# Fitting a minibinder to a Peptoniphilus nitroreductase family protein

How do you cover a greasy surface that is fringed with charges? Burying leucines, valines and aromatic rings is rewarding, but stripping water from a nearby charge has a price. That is the problem at this largely helical site on a nitroreductase family protein from Peptoniphilus, approached here with a 94-residue minibinder. All structures and binding outcomes are predictions from modelled interfaces, not measurements.

Target sequence: MEINNFETLENYGVFDVFSSVRYAPSHKNFQPWRFVLKGSEVHAYMVKSDEDSRSLIDMGVILFYMEEMLKTMGIEKKWTIDLKDDGKYYYIGSFTL

Starting binder: SSERELKYLKLMVMLGRFIPMLKFFMKKHGIDFGGDDFFDFVFDFDEDVDDEEIKKKLKYFKKIVKKYFKKGDDDYKKLMKLLDEMMKILKELQ

The binder's first helix lies along the target's Leu56 to Tyr65 stretch and reaches the strand bearing target Tyr90. Each design is compared with the incumbent, the best so far. Residues belong to the binder unless marked as the target's.

## Design 1

Q: What is the verdict on Pro20→Leu?

A: Neutral; predicted binding is flat. Leucine covers the same target patch as proline, Val61, Phe64 and Tyr65, so the extra bulk finds no new partner. The starting binder stays.

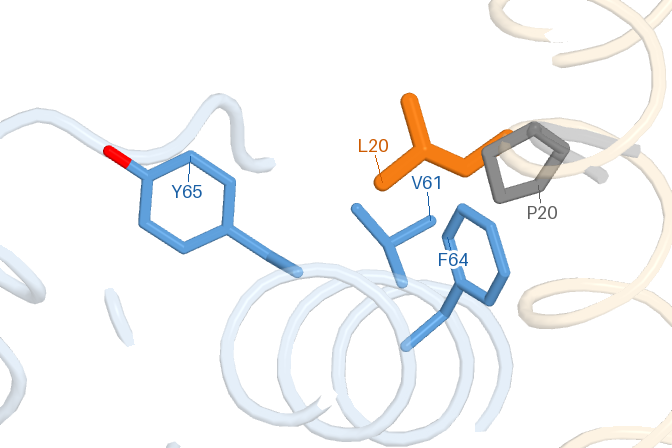
Pro20→Leu beside target Val61, Phe64 and Tyr65, with the old side chain gray, the new one orange and target residues blue. These views use one predicted model apiece and draw its polar contacts as dashes; only those that persist from model to model count as bonds in the text.

## Design 2

Q: Is Arg17→Gln going to bind worse?

A: No, it is predicted to bind better. This first-helix position gives up a salt bridge to target Glu67 but still rests on target Gly60. Perhaps a neutral side chain is cheaper to bury there than a charge. Gln17 joins the incumbent.

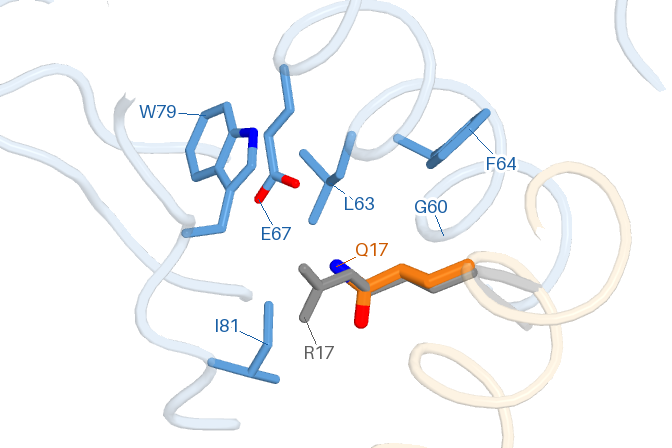
Arg17→Gln near target Gly60, Phe64 and Glu67.

## Design 3

Q: Does Leu9→Lys/Phe43→Tyr favour or disfavour binding?

A: The model says it favours binding. Lys9 keeps leucine's contacts with target Leu56, Leu83 and Tyr90, presumably through its hydrocarbon stem. On the second helix, Phe43 had no stable contact, whereas Tyr43 nestles against target His27, Arg54 and Ile57, hydrogen bonding to target Asp58 and, through backbone, Arg54. Credit cannot be divided between the changes, and both carry forward.

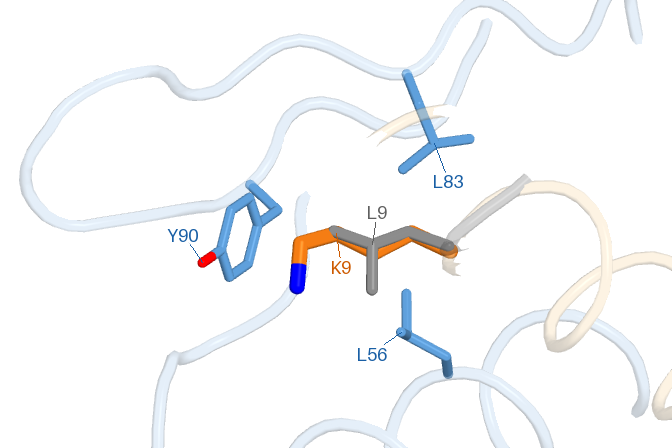
Leu9→Lys among target Leu56, Leu83 and Tyr90.

## Design 4

Q: Does Tyr8→Phe/Pro20→Ala/Phe39→Leu raise, lower or preserve binding?

A: It raises predicted binding. Position 8 loses a faint touch on target Ser53, Ala20 keeps proline's partners, and position 39 shifts from target Val61 to Pro25. Elsewhere, Tyr43 gains a hydrogen bond to the target's His27 backbone and Phe24 reaches target Glu68. Smaller side chains may let the helices settle, though no change is isolated. This becomes the incumbent.

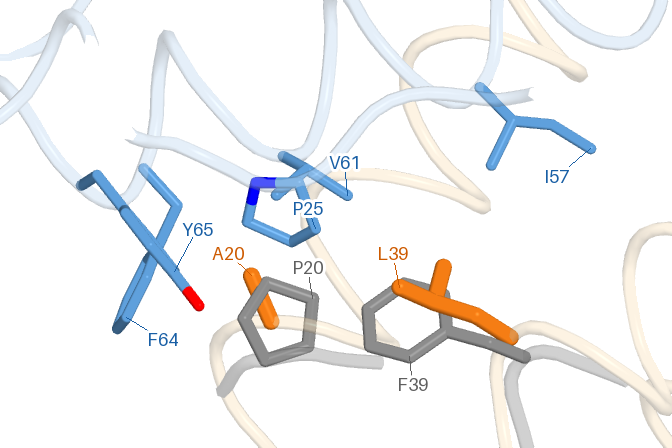
Pro20→Ala/Phe39→Leu with target Pro25, Val61, Phe64 and Tyr65.

## Design 5

Q: How would you judge Gly16→Asp/Ala20→Ser/Val42→Gln?

A: Strongly unfavourable; predicted binding collapses, and no reliable pose emerges. In the incumbent, Gly16 skims target Ile57, Gly60 and Val61, Ala20 meets the target's aromatic patch, and Val42 leans on target Ile57. All three changes put polar groups against nonpolar surface, and aspartate may also simply lack room.

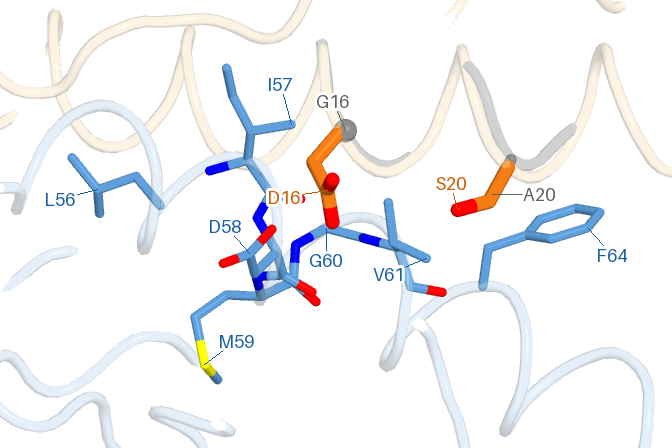
Gly16→Asp/Ala20→Ser laid onto the incumbent's pose, near target Ile57, Gly60, Val61 and Phe64.

## Design 6

Q: Will Lys9→Arg/Met21→Phe/Tyr43→Val bind worse?

A: Yes, far worse in the prediction. Arg9 keeps lysine's contacts and adds a hydrogen bond to target Tyr90, while Phe21 still meets target Phe64. Val43, however, loses tyrosine's hydrogen bonds and only grazes target Ile57. That shortened reach is the likeliest cause, though unproven.

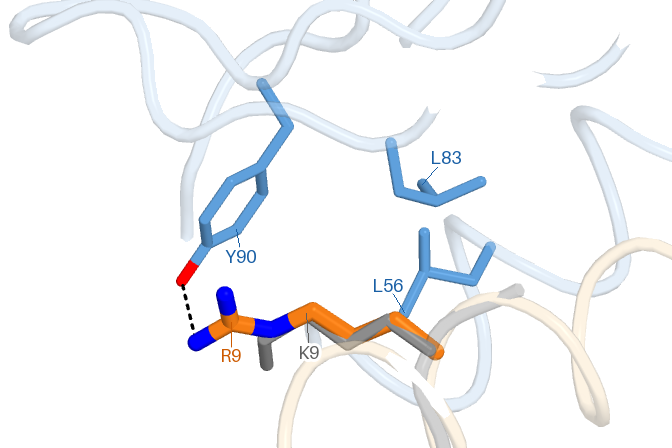
Lys9→Arg beside target Leu56, Leu83 and Tyr90.

## Design 7

Q: Does Tyr43→Met/Phe45→Asp help or hurt binding?

A: Neither, by prediction. Met43 holds target Arg54 and Ile57 but lets go of target His27 and Asp58. In the adjoining loop, Asp45 trades packing on target Ser53, Arg54 and Ile57 for a salt bridge to that arginine, which may offset the losses. The incumbent stands.

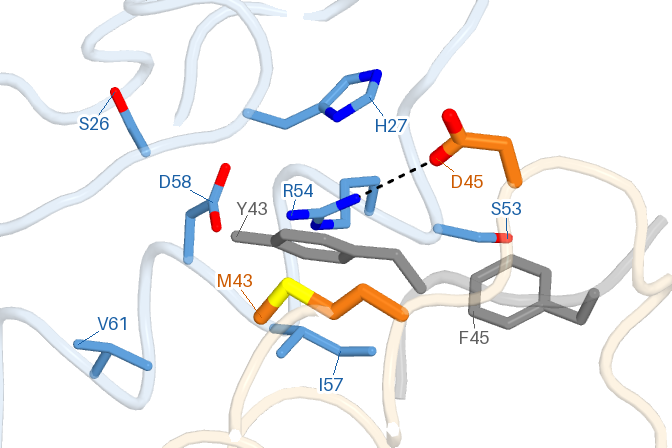
Tyr43→Met/Phe45→Asp near target His27, Arg54, Ile57 and Asp58.

## Design 8

Q: Is binding raised, lowered or preserved by Lys9→Met/Met12→Leu/Met21→Arg?

A: Preserved, the model suggests. Met9 keeps lysine's partners, so a charge seems unnecessary there. Leu12 retains target Ser53 and Leu56 but loses Ile57. Arg21 still touches target Phe64, while sitting close to the binder's like-charged Lys78. Nothing carries forward.

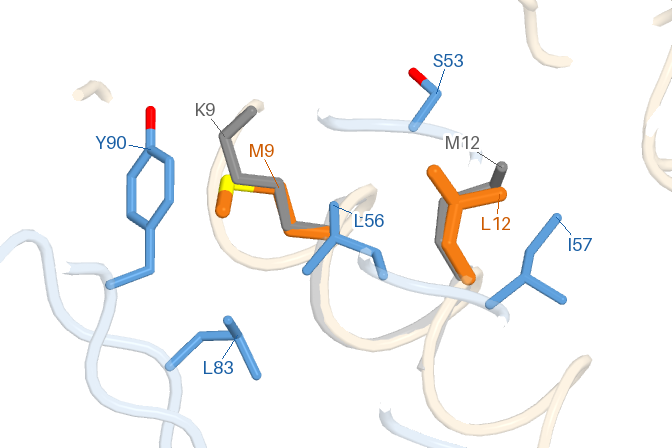
Lys9→Met/Met12→Leu with target Ser53, Leu56, Ile57, Leu83 and Tyr90.

## Design 9

Q: What verdict does Phe45→Ile/Asp48→Asn earn?

A: Neutral; expected binding is level. Ile45 merely brushes target Ser53, surrendering the ring's contacts with target Arg54 and Ile57. Loop position 48 makes no lasting contact either way. Phe45 apparently contributes less than its footprint suggests.

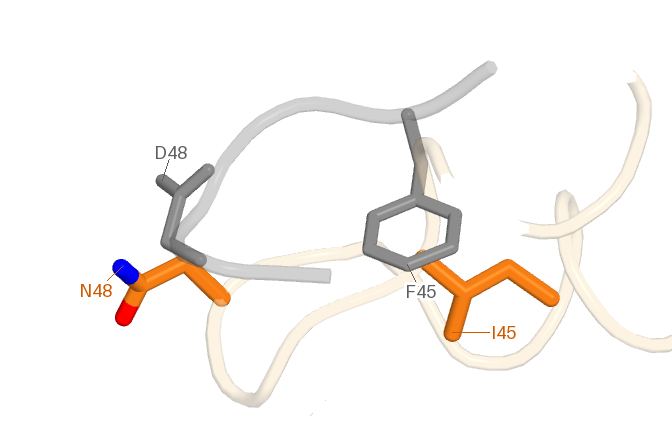
Phe45→Ile/Asp48→Asn with the old binder laid onto the new pose and no target residue close enough to draw.

## Design 10

Q: Is Ala20→Gly/Leu39→Asp/Glu47→Tyr going to bind worse?

A: No, about equally in the model. Gly20 only skims target Val61, Phe64 and Tyr65, Asp39 leaves target Pro25, and position 47 stays unengaged. Gly16 regains a backbone hydrogen bond to target Val61, perhaps compensating for the thinner packing.

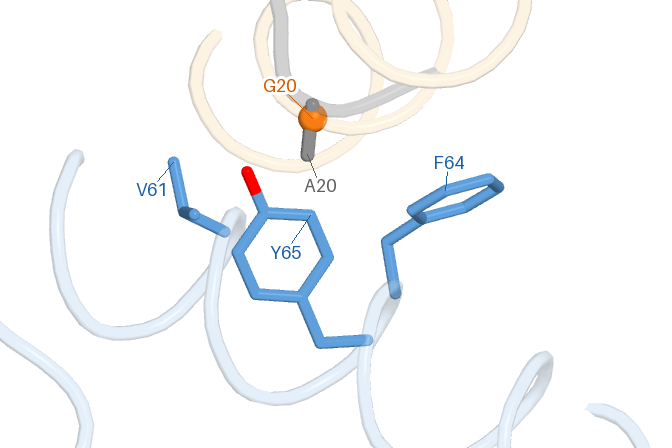
Ala20→Gly opposite target Val61, Phe64 and Tyr65.

## Design 11

Q: Does Ser2→Asn/Phe45→Ile favour or disfavour binding?

A: It is predicted to do neither. Position 2, at the binder's tip, stays clear of the target. Ile45 again retains just a light touch on target Ser53, reinforcing the idea that this loop can spare its ring.

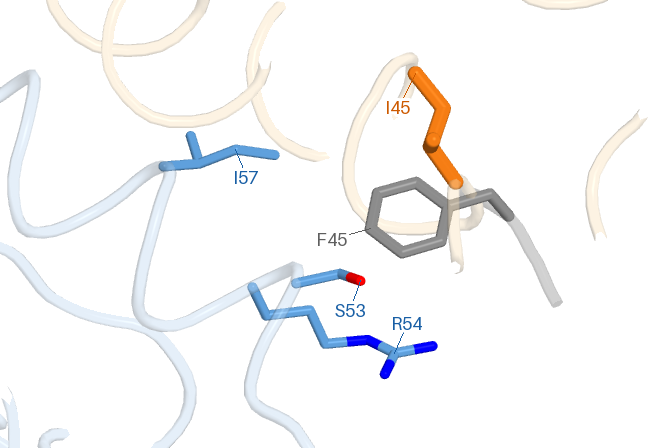
Phe45→Ile near target Ser53, Arg54 and Ile57.

## Design 12

Q: Does Lys10→Phe raise, lower or preserve binding?

A: It preserves computed binding. The ring meets target Ile81 and Leu83, just as lysine did, while its first-helix neighbours Leu6, Lys9 and Val13 each lose some packing. Added grease seems only to redistribute contact here.

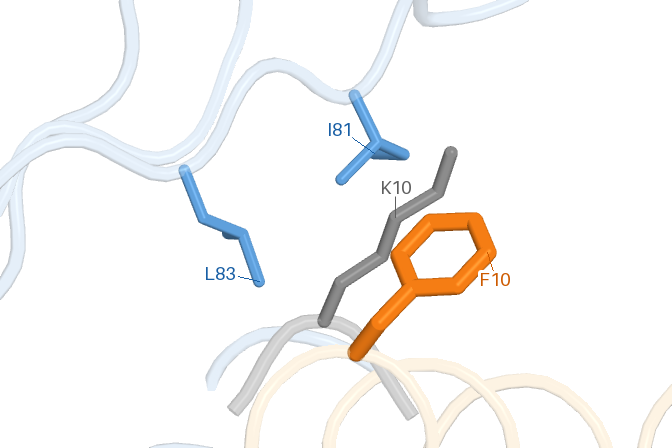
Lys10→Phe against target Ile81 and Leu83.

## Design 13

Q: What is your verdict on Leu6→Thr/Leu15→Lys/Gln17→Ile?

A: Unfavourable; predicted binding goes down. Leu6 covered target Leu83, Lys84 and Tyr90, but threonine hardly reaches the first of them. Lys15 presses on target Ile57, which leucine only grazed, and Val42 loses that contact. Ile17 stays on target Gly60. Lost packing or a charge beside nonpolar surface could each be responsible.

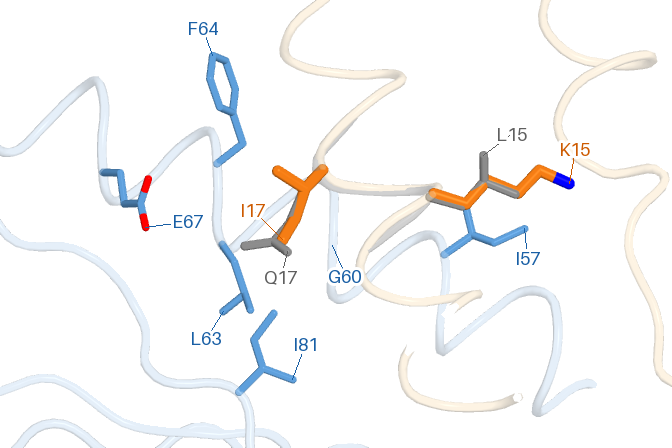
Gln17→Ile/Leu15→Lys near target Ile57, Gly60 and Phe64.

## Design 14

Q: Will Met12→Leu/Gln17→Met bind worse?

A: No, it is expected to bind about equally. Leu12 again drops target Ile57, while Met17 keeps target Gly60 and extends to Ile81. Glutamine's amide therefore looks dispensable, but the incumbent is unchanged.

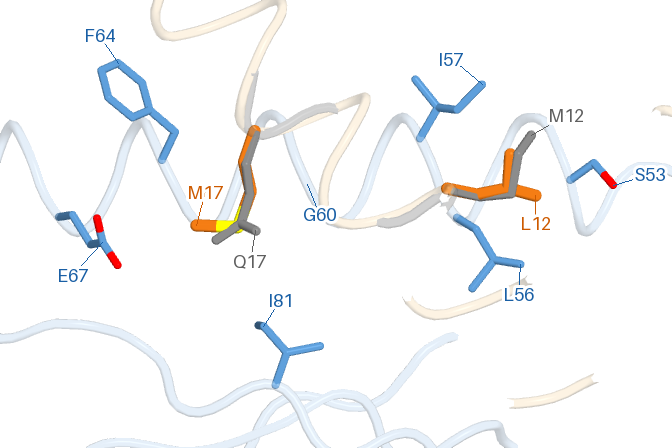
Gln17→Met/Met12→Leu with target Leu56, Ile57, Gly60 and Ile81.

## Design 15

Q: Does Lys9→Phe/Gly16→Leu help or hurt binding?

A: It hurts predicted binding badly, leaving no trustworthy pose. A rigid ring replaces the flexible chain lying on target Leu56, Leu83 and Tyr90. Leucine adds bulk where glycine passes over target Gly60 and Val61. As in design 5, crowding at position 16 is a plausible cause, but it is never changed alone.

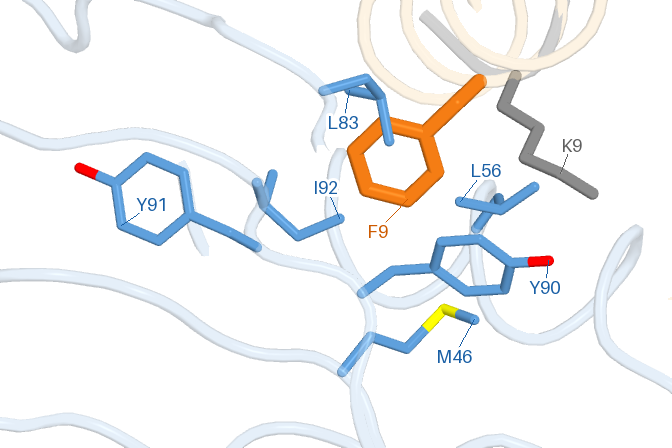
Lys9→Phe laid onto the incumbent's pose, among target Leu56, Leu83 and Tyr90.

## Design 16

Q: Is binding raised, lowered or preserved by Tyr43→Trp/Phe45→Leu?

A: Preserved, according to the model. Trp43 keeps hydrogen bonds to target Arg54 and Asp58 and reaches target Ser26, though it leaves Ile57. Leu45 retains only a backbone hydrogen bond to target Arg54. Position 43 evidently has room for a larger ring.

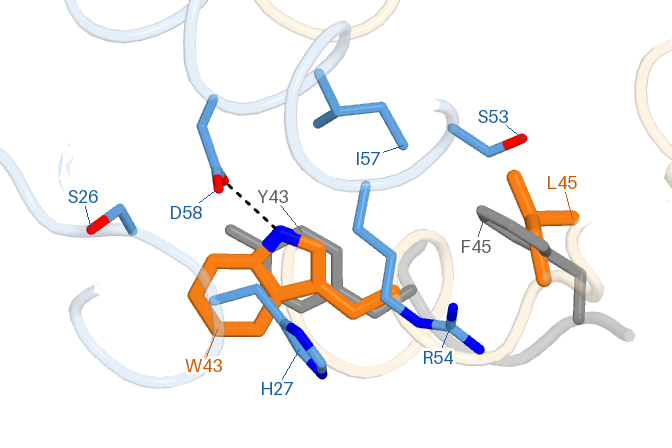
Tyr43→Trp/Phe45→Leu near target Ser26, His27, Arg54 and Asp58.

## Design 17

Q: How would you rate Leu6→Tyr?

A: Neutral; predicted binding holds steady. Tyrosine keeps target Leu83 but loses Lys84 and Tyr90, and both Lys9 and Lys10 shed contacts. The contacts do not explain why this costs so little.

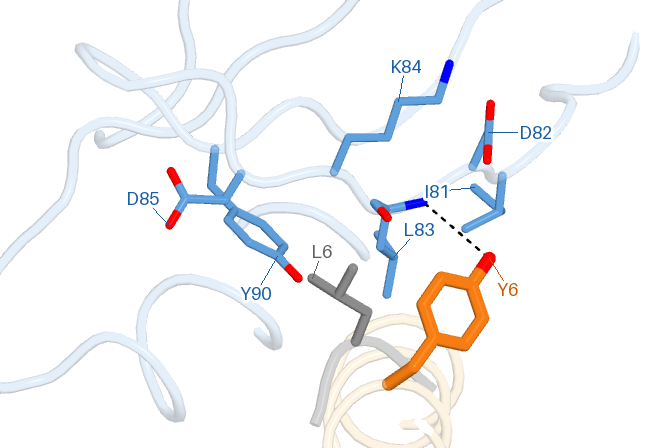
Leu6→Tyr beside target Leu83, Lys84 and Tyr90.

## Design 18

Q: Is Leu39→Ala/Tyr43→Phe going to bind worse?

A: No, the prediction is about equal. Ala39 leaves target Pro25, and Phe43 keeps only its packing on target Arg54, without tyrosine's hydrogen bonds. Those bonds thus appear optional, which cautions against crediting the hydroxyl alone for design 3.

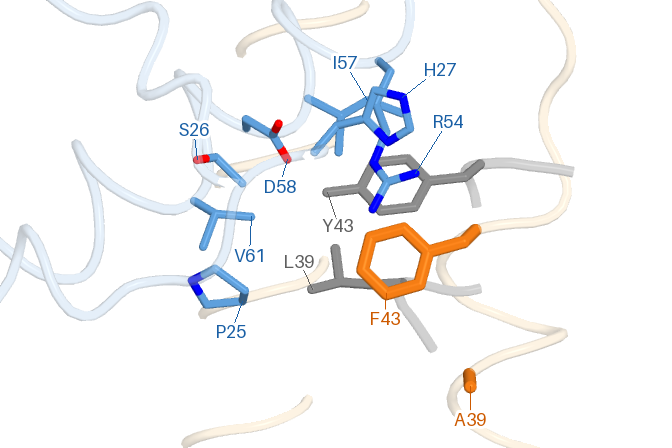
Tyr43→Phe/Leu39→Ala near target Pro25, His27, Arg54 and Asp58.

## Design 19

Q: Does Gln17→Leu/Met21→Ile/Glu47→Lys favour or disfavour binding?

A: Neither, in the model. Leu17 adds target Phe64 to its contact with Gly60, Ile21 stays on that same ring, and Lys47 finds no partner. Ala20 and Phe24 lose some packing, perhaps cancelling any gain.

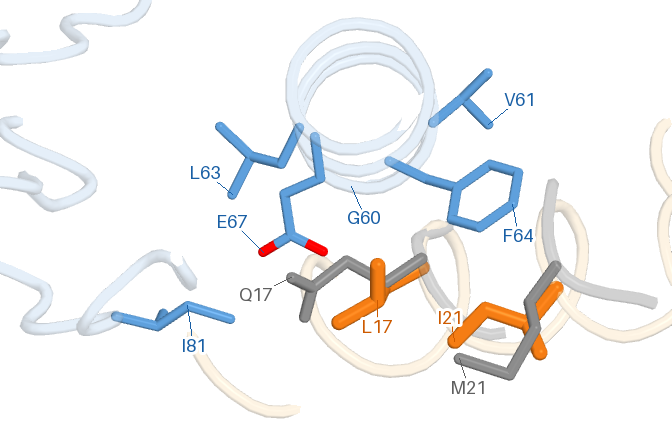
Gln17→Leu/Met21→Ile beside target Gly60 and Phe64.

## What this target wants

Design 4 is the overall best, with a confidently modelled interface and far better predicted binding than the start. It carries Tyr8→Phe/Leu9→Lys/Arg17→Gln/Pro20→Ala/Phe39→Leu/Phe43→Tyr.

Final binder: SSERELKFKKLMVMLGQFIAMLKFFMKKHGIDFGGDDFLDFVYDFDEDVDDEEIKKKLKYFKKIVKKYFKKGDDDYKKLMKLLDEMMKILKELQ

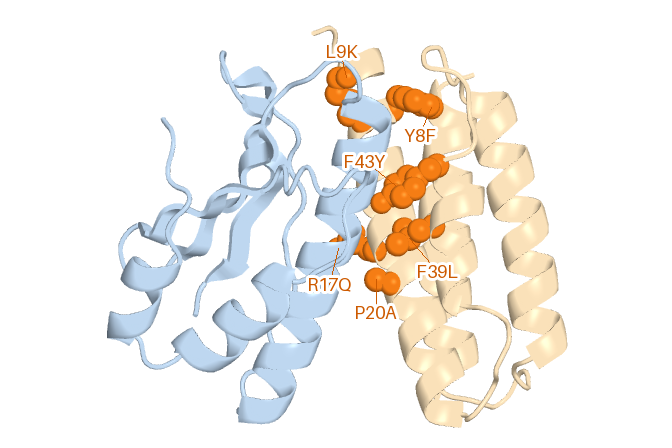
The final complex, with the target pale blue, the binder pale orange and side chains that differ from the start as orange spheres.

The predictions favour a first helix that lays hydrocarbon along the target. Leu6, a flexible lysine or methionine at 9, Met12 and Val13 cover the region around target Leu56, Leu83 and Tyr90. Ala20, Met21 and Phe24 gather around target Phe64, with some freedom of size at 20. Opposite target Gly60, the models favour glycine at 16 and an uncharged residue at 17, where glutamine beats arginine despite the lost salt bridge.

On the second helix, they favour a side chain at 43 long enough to reach target Arg54: tyrosine, tryptophan, phenylalanine or methionine. Positions 39, 45 and 47 look forgiving.

The things to avoid are inferred from combined changes: bulk or charge at 16, a short branched residue at 43, and new polar groups against target Ile57 and Val61.